# Fv substitutions against a bacterial lactoylglutathione lyase family enzyme

The target was a bacterial catechol 2,3-dioxygenase-like lactoylglutathione lyase family enzyme.

Target sequence: MEFTQIKETCLYVADIKASRTFYEGILNLPVISEVQGRHVFFRCGSSVLLCFLAEVTRQEQNLPPHYAHGKLHIALEVPQDQYEAVKAQLVHSGVAITHEQSWKGALKSFYFEDPDGHVLEIVPPGIWE

Starting Fv, with VH and VL each numbered sequentially: VH: QVQLVQSGAEVKKPGSSVKVSCKASGGDFSTYIIHWVRQAPGQGLEWMGIIGISSGVAYYNQRFKGRVTITADESTSTAYMELSSLRSEDTAVYYCARPGSDYSPWEGFGVWGQGTLVTVSS VL: DIVMTQTPLSLSVTPGQPASISCRSSQSLLLSNGNSGLHWYLQKPGQSPQLLIYEASNRASGVPDRFSGSGSGTDFTLKISRVEAEDVGVYYCMQTFGPPRTFGQGTKLEIK

The predicted pose of the binder on its target:
């Protein structure tokens, strides 16, 4: 038995419209689905990013409930030759870089926040390989 | 059919501010993401920033270094762009625009306002 | 920022003849779905820009079939098979691959 990827990743947000402005408008992720008062879902490569209103999914009656509080973390991968360009593009569009980390092999990653304060990271390939 | 109608031309002095409006009709304005683009006389097009109408969350091209403020009033279906500390090089036509579809940011700007000429002269 | 470079910056065409405009990006615009985040606009004199071609090769609604787009990645071409008087204006390419969105310098098309 071999799993090939994490297919869905959930974030819990206060305002799905604010999440849409950020993930679609700045991070350029296509919207798969939006249900007002519940969720907005985004395509990210072969995977999906699911943004939910936590109190709606906490009280879900048709599917198993799921929810979380606090600052969550995800990392999005870009090709190594695009790392510096992506960093500059996000900064030039008004995204604040909160930290940049050095890893072995001269690789780096950088961090920023979404509208809810979730900690996002951009990574090149090679950190975990 | 979605339309974007902008406020009329303005003449401003250096150091003052201008606020351009962009009123949407023919759709659910709360789902709109509105971009602002400017064009100096005889020059090309320059992206200024973006706003999500329902959230009011805006992001800006950093070359304007906090001189631009983009806001929205969902109740009137209107987005606003305010440019402060005006300089003569800010003389331009200012456009609002949106994607042609709500589902992909990759489709380009399918709907444009008619443009608002702002002239900055001493 | 992604730099978009158009060539030529101007051209003068006899009515009925073809025209070709090139756009080159400083990095690949290739999206994960196999399309490119590259669009073409025509700004007719005194008008706002209007979308001609989206995602490199798709004609926008109402655009005549004499307009076509091609290319992928970094090199793109807009072709007009037979130029008409109504095609006069400035043509821009624009990328939506990443923020900030950026435009080419424009190509002015005139009729001889």
């Amino acid at each position: 038995m071999e799993f090939t990827q994490i297919k869905e990743t959930c974030l819990y947000v206060a305002d799905i419209k604010a999440s849409r402005t950020f993930y679609e408008g700045i991070l350029n992720l296509p919207v798969i689905s939006e249900v007002q008062g519940r969720h907005v879902f985004f395509r990210c490569g072969s995977s999906v990013l699911l943004c939910f209103l936590a109190e709606v999914t906490r009280q879900e009656q048709n599917l198993p409930p799921h929810y979380a509080h606090g600052k969550l973390h995800i990392a999005l991968e870009v090709p190594q030759d695009q790392y510096e360009a992506v960093k500059a593009q996000l900064v030039h569009s008004g995204v604040a870089i909160t930290h940049e980390q050095s890893w072995k092999g001269a690789l780096k990653s950088f961090y920023f926040e979404d509208p809810d304060g979730h900690v996002l990271e951009i990574v090149p390939p090679g950190i975990w390989e | 059919q979605v339309q974007l109608v902008q406020s009329g031309a303005e003449v401003k002095k250096p150091g003052s501010s201008v606020k351009v409006s962009c009123k949407a009709s023919g759709g659910d304005f709360s789902t709109y993401i509105i971009h602002w683009v400017r064009q100096a006389p005889g020059q090309g097009l320059e992206w200024m920033g973006i706003i999500g109408i329902s959230s009011g969350v805006a992001y800006y091209n950093q070359r304007f270094k906090g001189r631009v403020t983009i806001t929205a009033d969902e109740s009137t279906s209107t987005a606003y762009m305010e440019l402060s500390s005006l300089r003569s090089e800010d003389t331009a036509v200012y456009y609002c625009a949106r994607p042609g579809s709500d589902y992909s940011p990759w489709e380009g700007f399918g709907v444009w306002g008619q443009g608002t000429l702002v002239t900055v002269s001493s | 920022d992604i730099v978009m470079t158009q060539t030529p910056l101007s051209l003068s065409v006899t009515p009925g003849q073809p025209a070709s405009i090139s756009c080159r990006s400083s990095q690949s615009l290739l999206l994960s779905n196999g399309n490119s985040g590259l669009h073409w606009y025509l700004q007719k004199p005194g008008q706002s820009p209007q979308l001609l071609i989206y995602e490199a090769s798709n004609r926008a609604s109402g655009v005549p079939d004499r307009f076509s787009g091609s290319g992928s990645g970094t090199d793109f071409t807009l072709k007009i098979s037979r130029v008409e008087a109504e095609d006069v204006g400035v043509y821009y390419c624009m990328q939506t691959f990443g923020p900030p969105r950026t435009f080419g310098q424009g190509t002015k098309l005139e009729i001889k």

All structures and changes in binding described here were computed predictions, with none measured in the laboratory.

## 1. VL Thr96→Val

Predicted binding was reduced by VL Thr96→Val, in CDR-L3. The threonine had made a backbone hydrogen bond to target Asn28, whereas the candidate could not be placed on the target with confidence. Valine has nearly the same shape and offers the same backbone groups, so the missing hydroxyl may have helped position the loop. The starting design remained the incumbent.

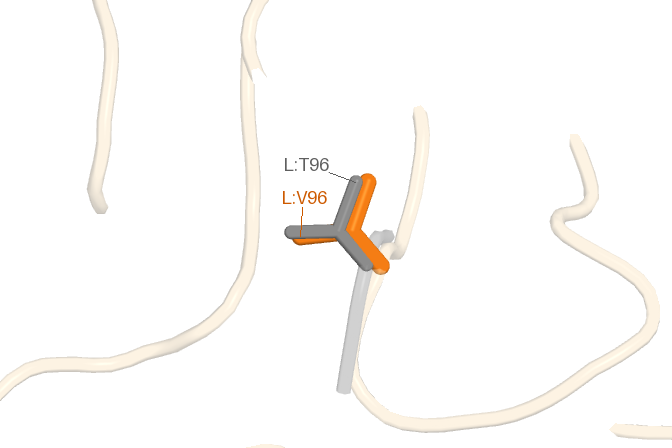
VL Thr96→Val is overlaid on the incumbent's pose, with the old side chain gray, the new one orange and no target residue (blue in other close-ups) near enough to draw. Each close-up shows one of several predicted models, with close polar atoms joined by dashes; the text counts only contacts that most of the models share.

## 2. VH Ser55→Lys and VH Trp106→Arg

Combining VH Ser55→Lys with VH Trp106→Arg gave a predicted loss. In CDR-H2, the serine had rested against target Lys17 and Ala18 and hydrogen-bonded to Thr21. In CDR-H3, the tryptophan had lain on target Pro30 and donated a hydrogen bond to the Asn28 backbone.

No reliable binding mode emerged. A lysine beside target Lys17 could be repelled, and arginine lacks the broad ring that suits a proline surface, but the two effects were not separated.

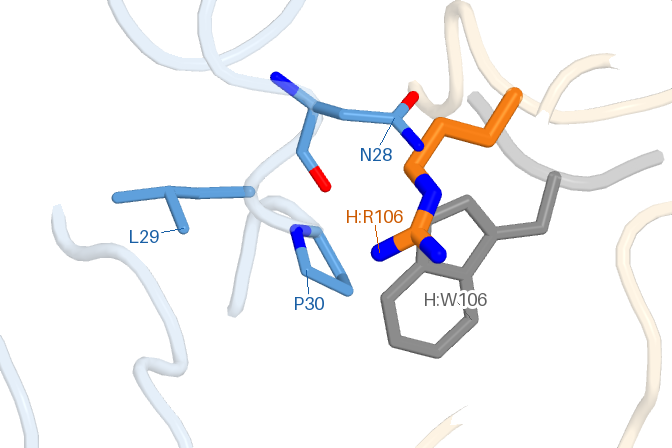
VH Trp106→Arg is overlaid on the incumbent's pose beside target Asn28, Leu29 and Pro30.

## 3. VH Trp106→Phe

On its own, VH Trp106→Phe reduced predicted binding. The candidate's placement was too uncertain to assign contacts. Phenylalanine is still aromatic, but it offers less surface to target Pro30 and has no ring NH for the Asn28 backbone. Aromatic character alone therefore seemed insufficient.

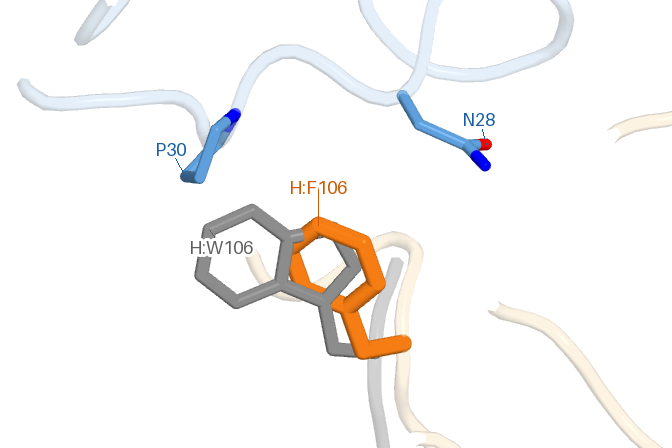
VH Trp106→Phe is shown with target Asn28 and Pro30.

## 4. VH Trp106→Thr

A predicted loss also followed VH Trp106→Thr, and the complex was poorly defined. Threonine can donate a hydrogen bond, but its short side chain probably could neither reach the backbone of target Asn28 nor cover Pro30 as the indole ring had. The incumbent kept its tryptophan.

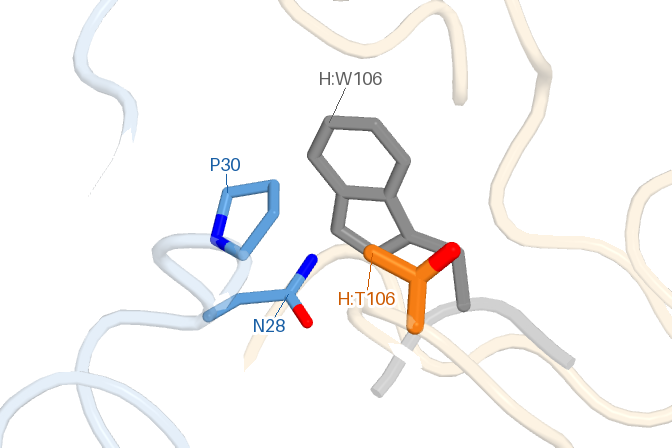
VH Trp106→Thr appears beside target Asn28 and Pro30.

## 5. VH Ile50→Ala

With VH Ile50→Ala, in CDR-H2, predicted binding was reduced. The isoleucine had sat against target Gly25, a helical residue with no side chain, where the binder must supply the bulk for close contact. Alanine plausibly left a gap, although there was no dependable model to confirm it. The substitution was dropped.

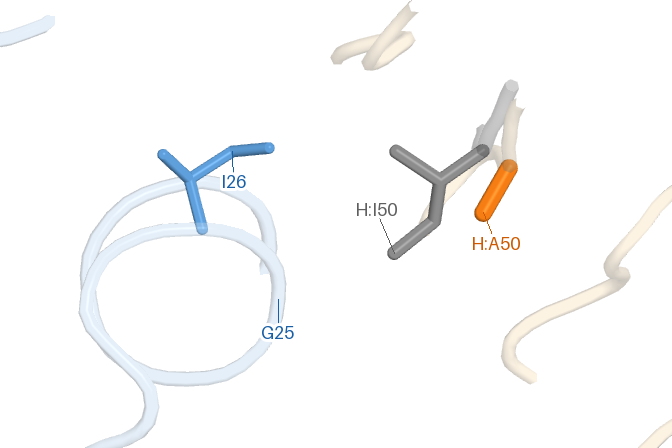
VH Ile50→Ala is superimposed on the incumbent's pose near target Gly25 and Ile26.

## 6. VH Thr31→Ser

Predicted binding was improved by VH Thr31→Ser, in CDR-H1. Threonine had only grazed target Lys17, and serine made similarly marginal contact with target Arg20. Elsewhere, VH Val57 lost its contact with target Thr21, and VH Tyr103 lost its main-chain hydrogen bond with target Val31.

These changes did not explain the gain. Removing a methyl group may have given the hydroxyl more freedom beside a charged patch of the target. The candidate became the incumbent, carrying VH Ser31 forward.

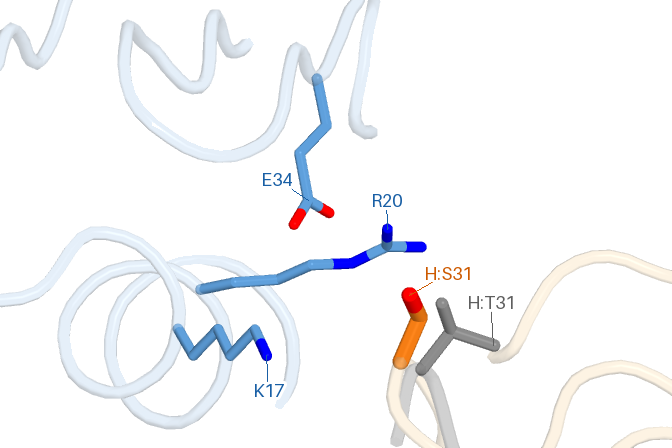
VH Thr31→Ser is shown with target Lys17, Arg20 and Glu34.

## 7. VL Pro99→Ser

VL Pro99→Ser caused a large predicted loss against the new incumbent. This CDR-L3 proline had nestled against target Ile26 and Ser93, bridging two helical segments, and the candidate had no trustworthy placement. Serine is more polar and more flexible, so it may have cost both nonpolar contact and loop shape. Proline was retained.

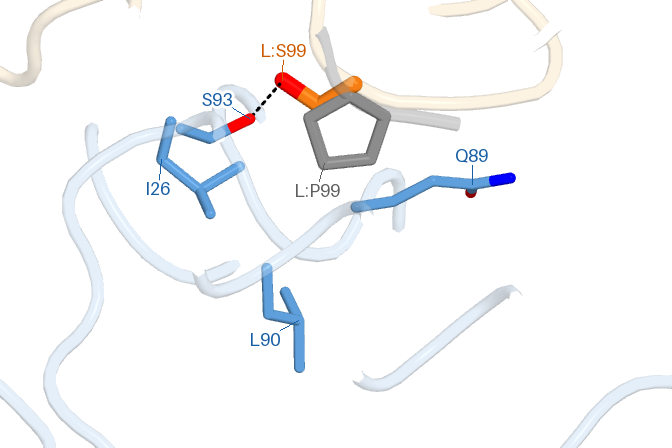
VL Pro99→Ser is shown among target Ile26, Gln89, Leu90 and Ser93.

## 8. VH Trp106→His and VL Phe97→Leu

Predicted binding was sharply reduced when VH Trp106→His accompanied VL Phe97→Leu. In the incumbent, the tryptophan lay against target Asn28 and Pro30, while the phenylalanine made a backbone hydrogen bond to the same Asn28. The new contacts could not be established. Shrinking both side chains may have loosened the fit of CDR-H3 and CDR-L3 around this target loop, though neither substitution could be blamed individually.

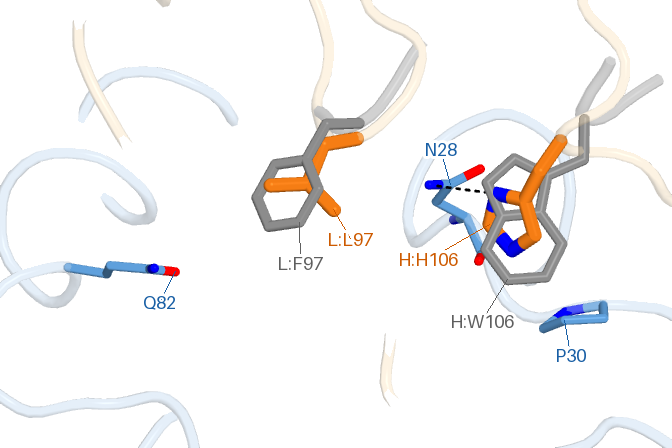
VH Trp106→His and VL Phe97→Leu appear with target Asn28, Pro30 and Gln82.

## 9. VH Pro105→Tyr and VL Gln27→Ile

The candidate carrying VH Pro105→Tyr and VL Gln27→Ile showed a large predicted loss. The CDR-H3 proline had contacted target Glu24, and the CDR-L1 glutamine had hydrogen-bonded to target Gln89. Isoleucine's side chain cannot form that bond, while tyrosine might crowd the target helix and relax the binder's loop. Without a credible complex, either explanation remained possible, and neither substitution was kept.

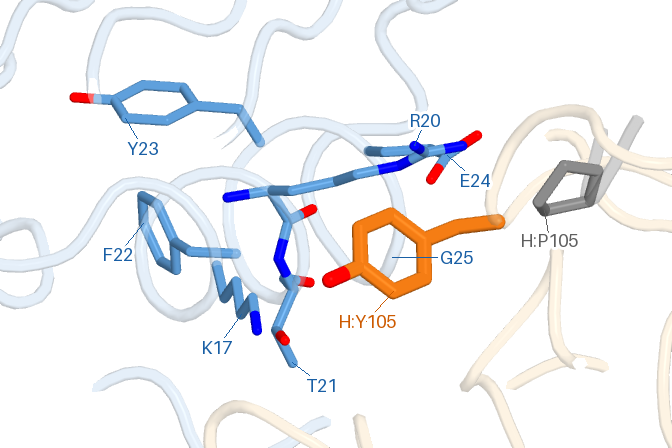
VH Pro105→Tyr is overlaid on the incumbent's pose near target Lys17 and the stretch from Arg20 to Gly25.

## 10. VL Thr96→Asp and VL Phe97→Leu

Together, VL Thr96→Asp and VL Phe97→Leu greatly reduced predicted binding. Both original residues had made backbone hydrogen bonds to target Asn28, and the candidate's orientation on the target was unresolved. Such bonds depend on loop geometry, which a new negative charge or the removal of an aromatic ring could have disturbed. Leucine had now appeared in two losing pairs, but it was never tested alone.

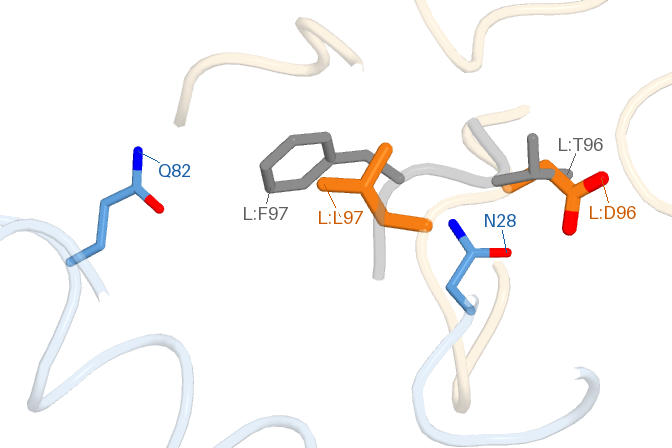
VL Thr96→Asp and VL Phe97→Leu are laid onto the incumbent's pose with target Asn28 and Gln82.

## 11. VH Ile50→Tyr

A large predicted loss came with VH Ile50→Tyr. Where isoleucine had fitted against target Gly25, no convincing arrangement was found for tyrosine, whose long, rigid side chain may have held the helix away. Taken with the alanine result, this suggested a space suited to a medium-sized aliphatic residue. The incumbent stood.

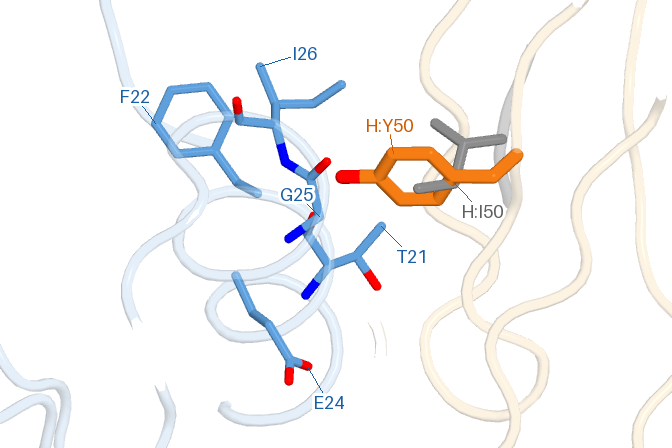
VH Ile50→Tyr is superimposed on the incumbent's pose beside target Thr21, Phe22, Glu24, Gly25 and Ile26.

## 12. VH Ser104→Asn and VL Thr96→Asn

Pairing VH Ser104→Asn with VL Thr96→Asn produced a predicted gain. The CDR-H3 serine had made no consistent contact, and its replacement just brushed target Glu24. VL Asn96 preserved the backbone hydrogen bond to target Asn28.

The clearer changes were in CDR-H1. VH Ser30 gained a hydrogen bond to target Lys17, while VH Ser31 settled against target Arg20 and hydrogen-bonded to Glu34. The pair may have subtly shifted how the Fv sat, with neither substitution's share isolated. A neutral polar residue at VL position 96 at least seemed compatible with the loop. Both asparagines entered the incumbent.

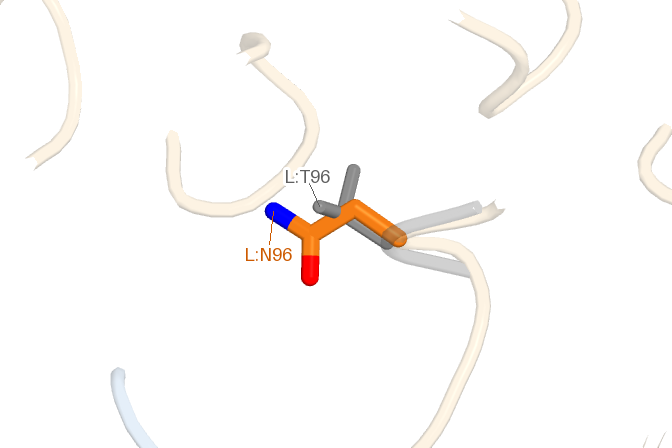
VL Thr96→Asn is shown with no target residue close enough to draw.

## 13. VH Asp102→Gln and VL Gly37→Leu

Predicted binding was greatly improved by VH Asp102→Gln together with VL Gly37→Leu. In CDR-H3, glutamine kept the aspartate's backbone hydrogen bond to target Arg20. In CDR-L1, leucine lightly touched target Asn28, where glycine had made no lasting contact. VL Pro99 traded target Ile26 for Gln89, and target Asn28 lost both its packing with VH Trp106 and its backbone hydrogen bond with VL Phe97.

The contacts did not account for so large a gain. Removing a negative charge might suit a surface bearing target Glu24 and Glu34, and leucine might brace the neighboring loops. Both substitutions were carried into the new incumbent, with their separate effects unknown.

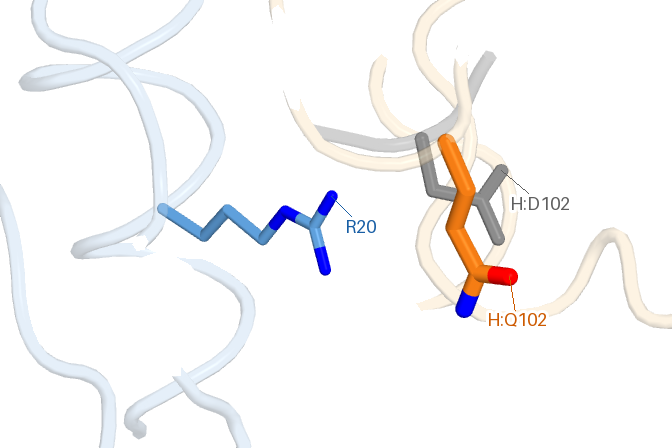
VH Asp102→Gln is shown beside target Arg20.

## 14. VH Ser31→Thr and VH Trp106→Tyr

VH Ser31→Thr combined with VH Trp106→Tyr led to a predicted loss. The serine had by now formed hydrogen bonds to target Lys17 and Glu34, whereas threonine simply leaned on Arg20. Tyrosine lay against target Asn28 and Pro30 but lacked the tryptophan's hydrogen bond to the Asn28 backbone.

VL Phe97 regained its backbone bond to target Asn28, apparently without making up for the polar contacts lost at the substituted sites. The result agreed with the earlier single substitutions at both positions, and the incumbent was retained.

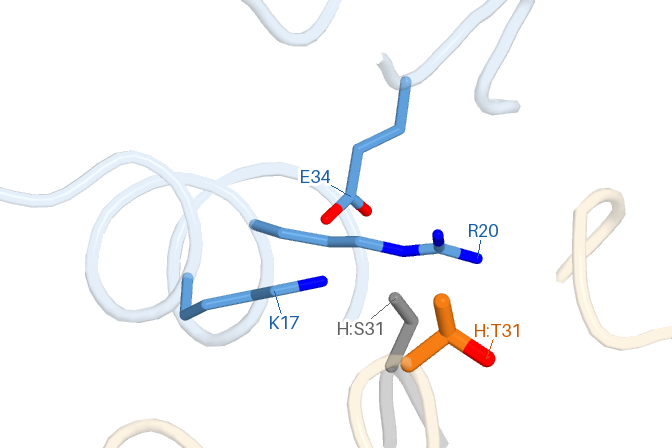
VH Ser31→Thr appears with target Lys17, Arg20 and Glu34.

## 15. VH Trp106→Ile and VL Pro100→His

With VH Trp106→Ile and VL Pro100→His, predicted binding was strongly reduced. The tryptophan had covered target Pro30 and bonded to the Asn28 backbone, while the CDR-L3 proline had only skimmed target His92 and Ser93. The candidate could not be positioned reliably. Isoleucine offers neither a flat ring nor a side-chain donor, and histidine may have altered a turn built on consecutive prolines. Both substitutions were discarded.

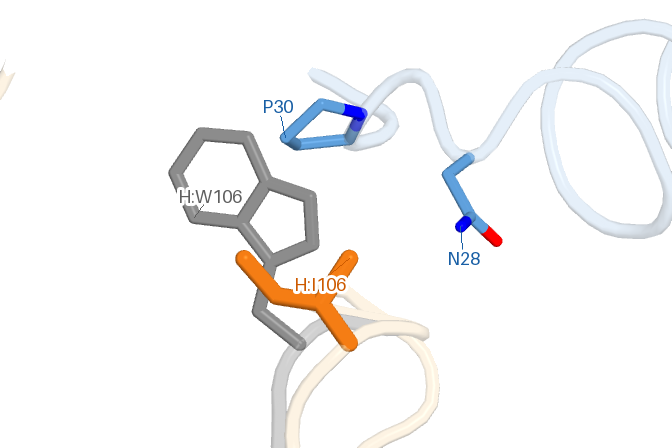
VH Trp106→Ile is shown with target Asn28 and Pro30.

## The final design and what the predictions favored

Candidate 13 ranked highest, with predicted binding far above that of the starting design. It carried VH Thr31→Ser, Asp102→Gln and Ser104→Asn, along with VL Gly37→Leu and Thr96→Asn.

Final Fv: VH: QVQLVQSGAEVKKPGSSVKVSCKASGGDFSSYIIHWVRQAPGQGLEWMGIIGISSGVAYYNQRFKGRVTITADESTSTAYMELSSLRSEDTAVYYCARPGSQYNPWEGFGVWGQGTLVTVSS VL: DIVMTQTPLSLSVTPGQPASISCRSSQSLLLSNGNSLLHWYLQKPGQSPQLLIYEASNRASGVPDRFSGSGSGTDFTLKISRVEAEDVGVYYCMQNFGPPRTFGQGTKLEIK

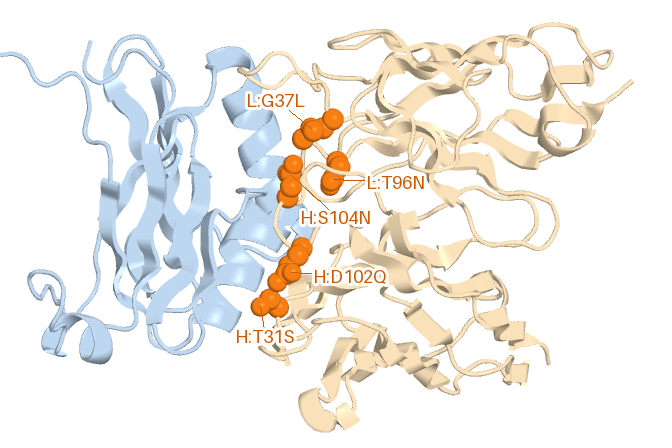
The final complex is shown with the target pale blue, the binder pale orange and the side chains that differ from the start as orange spheres.

In this confidently modelled complex, VH Ile33, Ile50 and Tyr59 covered the target's helical surface from Thr21 to Ile26, and VH Ser55 hydrogen-bonded to target Thr21. VH Pro105 and Trp106 held the following loop, with VH Tyr103 again bonded to the backbone of target Val31. VL Asn96 and Arg101 bonded to target Asn28 and Gly25, respectively. VH Gln62 and VL Asp1, Gln27 and Pro99 engaged the target helix around Gln89 and His92.

The predictions most clearly favored a large ring with a hydrogen-bond donor at VH Trp106, moderate aliphatic bulk at VH Ile50, a rigid nonpolar residue at VL Pro99 and a small hydroxyl side chain at VH Ser31. They also favored two pairs, supported only as pairs: VH Asn104 with VL Asn96, and neutral VH Gln102 with hydrophobic VL Leu37.

They disfavored every candidate that replaced VH Trp106, as well as alanine or tyrosine at VH position 50, serine at VL position 99 and valine at VL position 96. Aspartate at VL position 96 and the substitutions at VH Ser55 and Pro105 and at VL Gln27, Phe97 and Pro100 appeared only in losing pairs, so the case for avoiding each was less certain.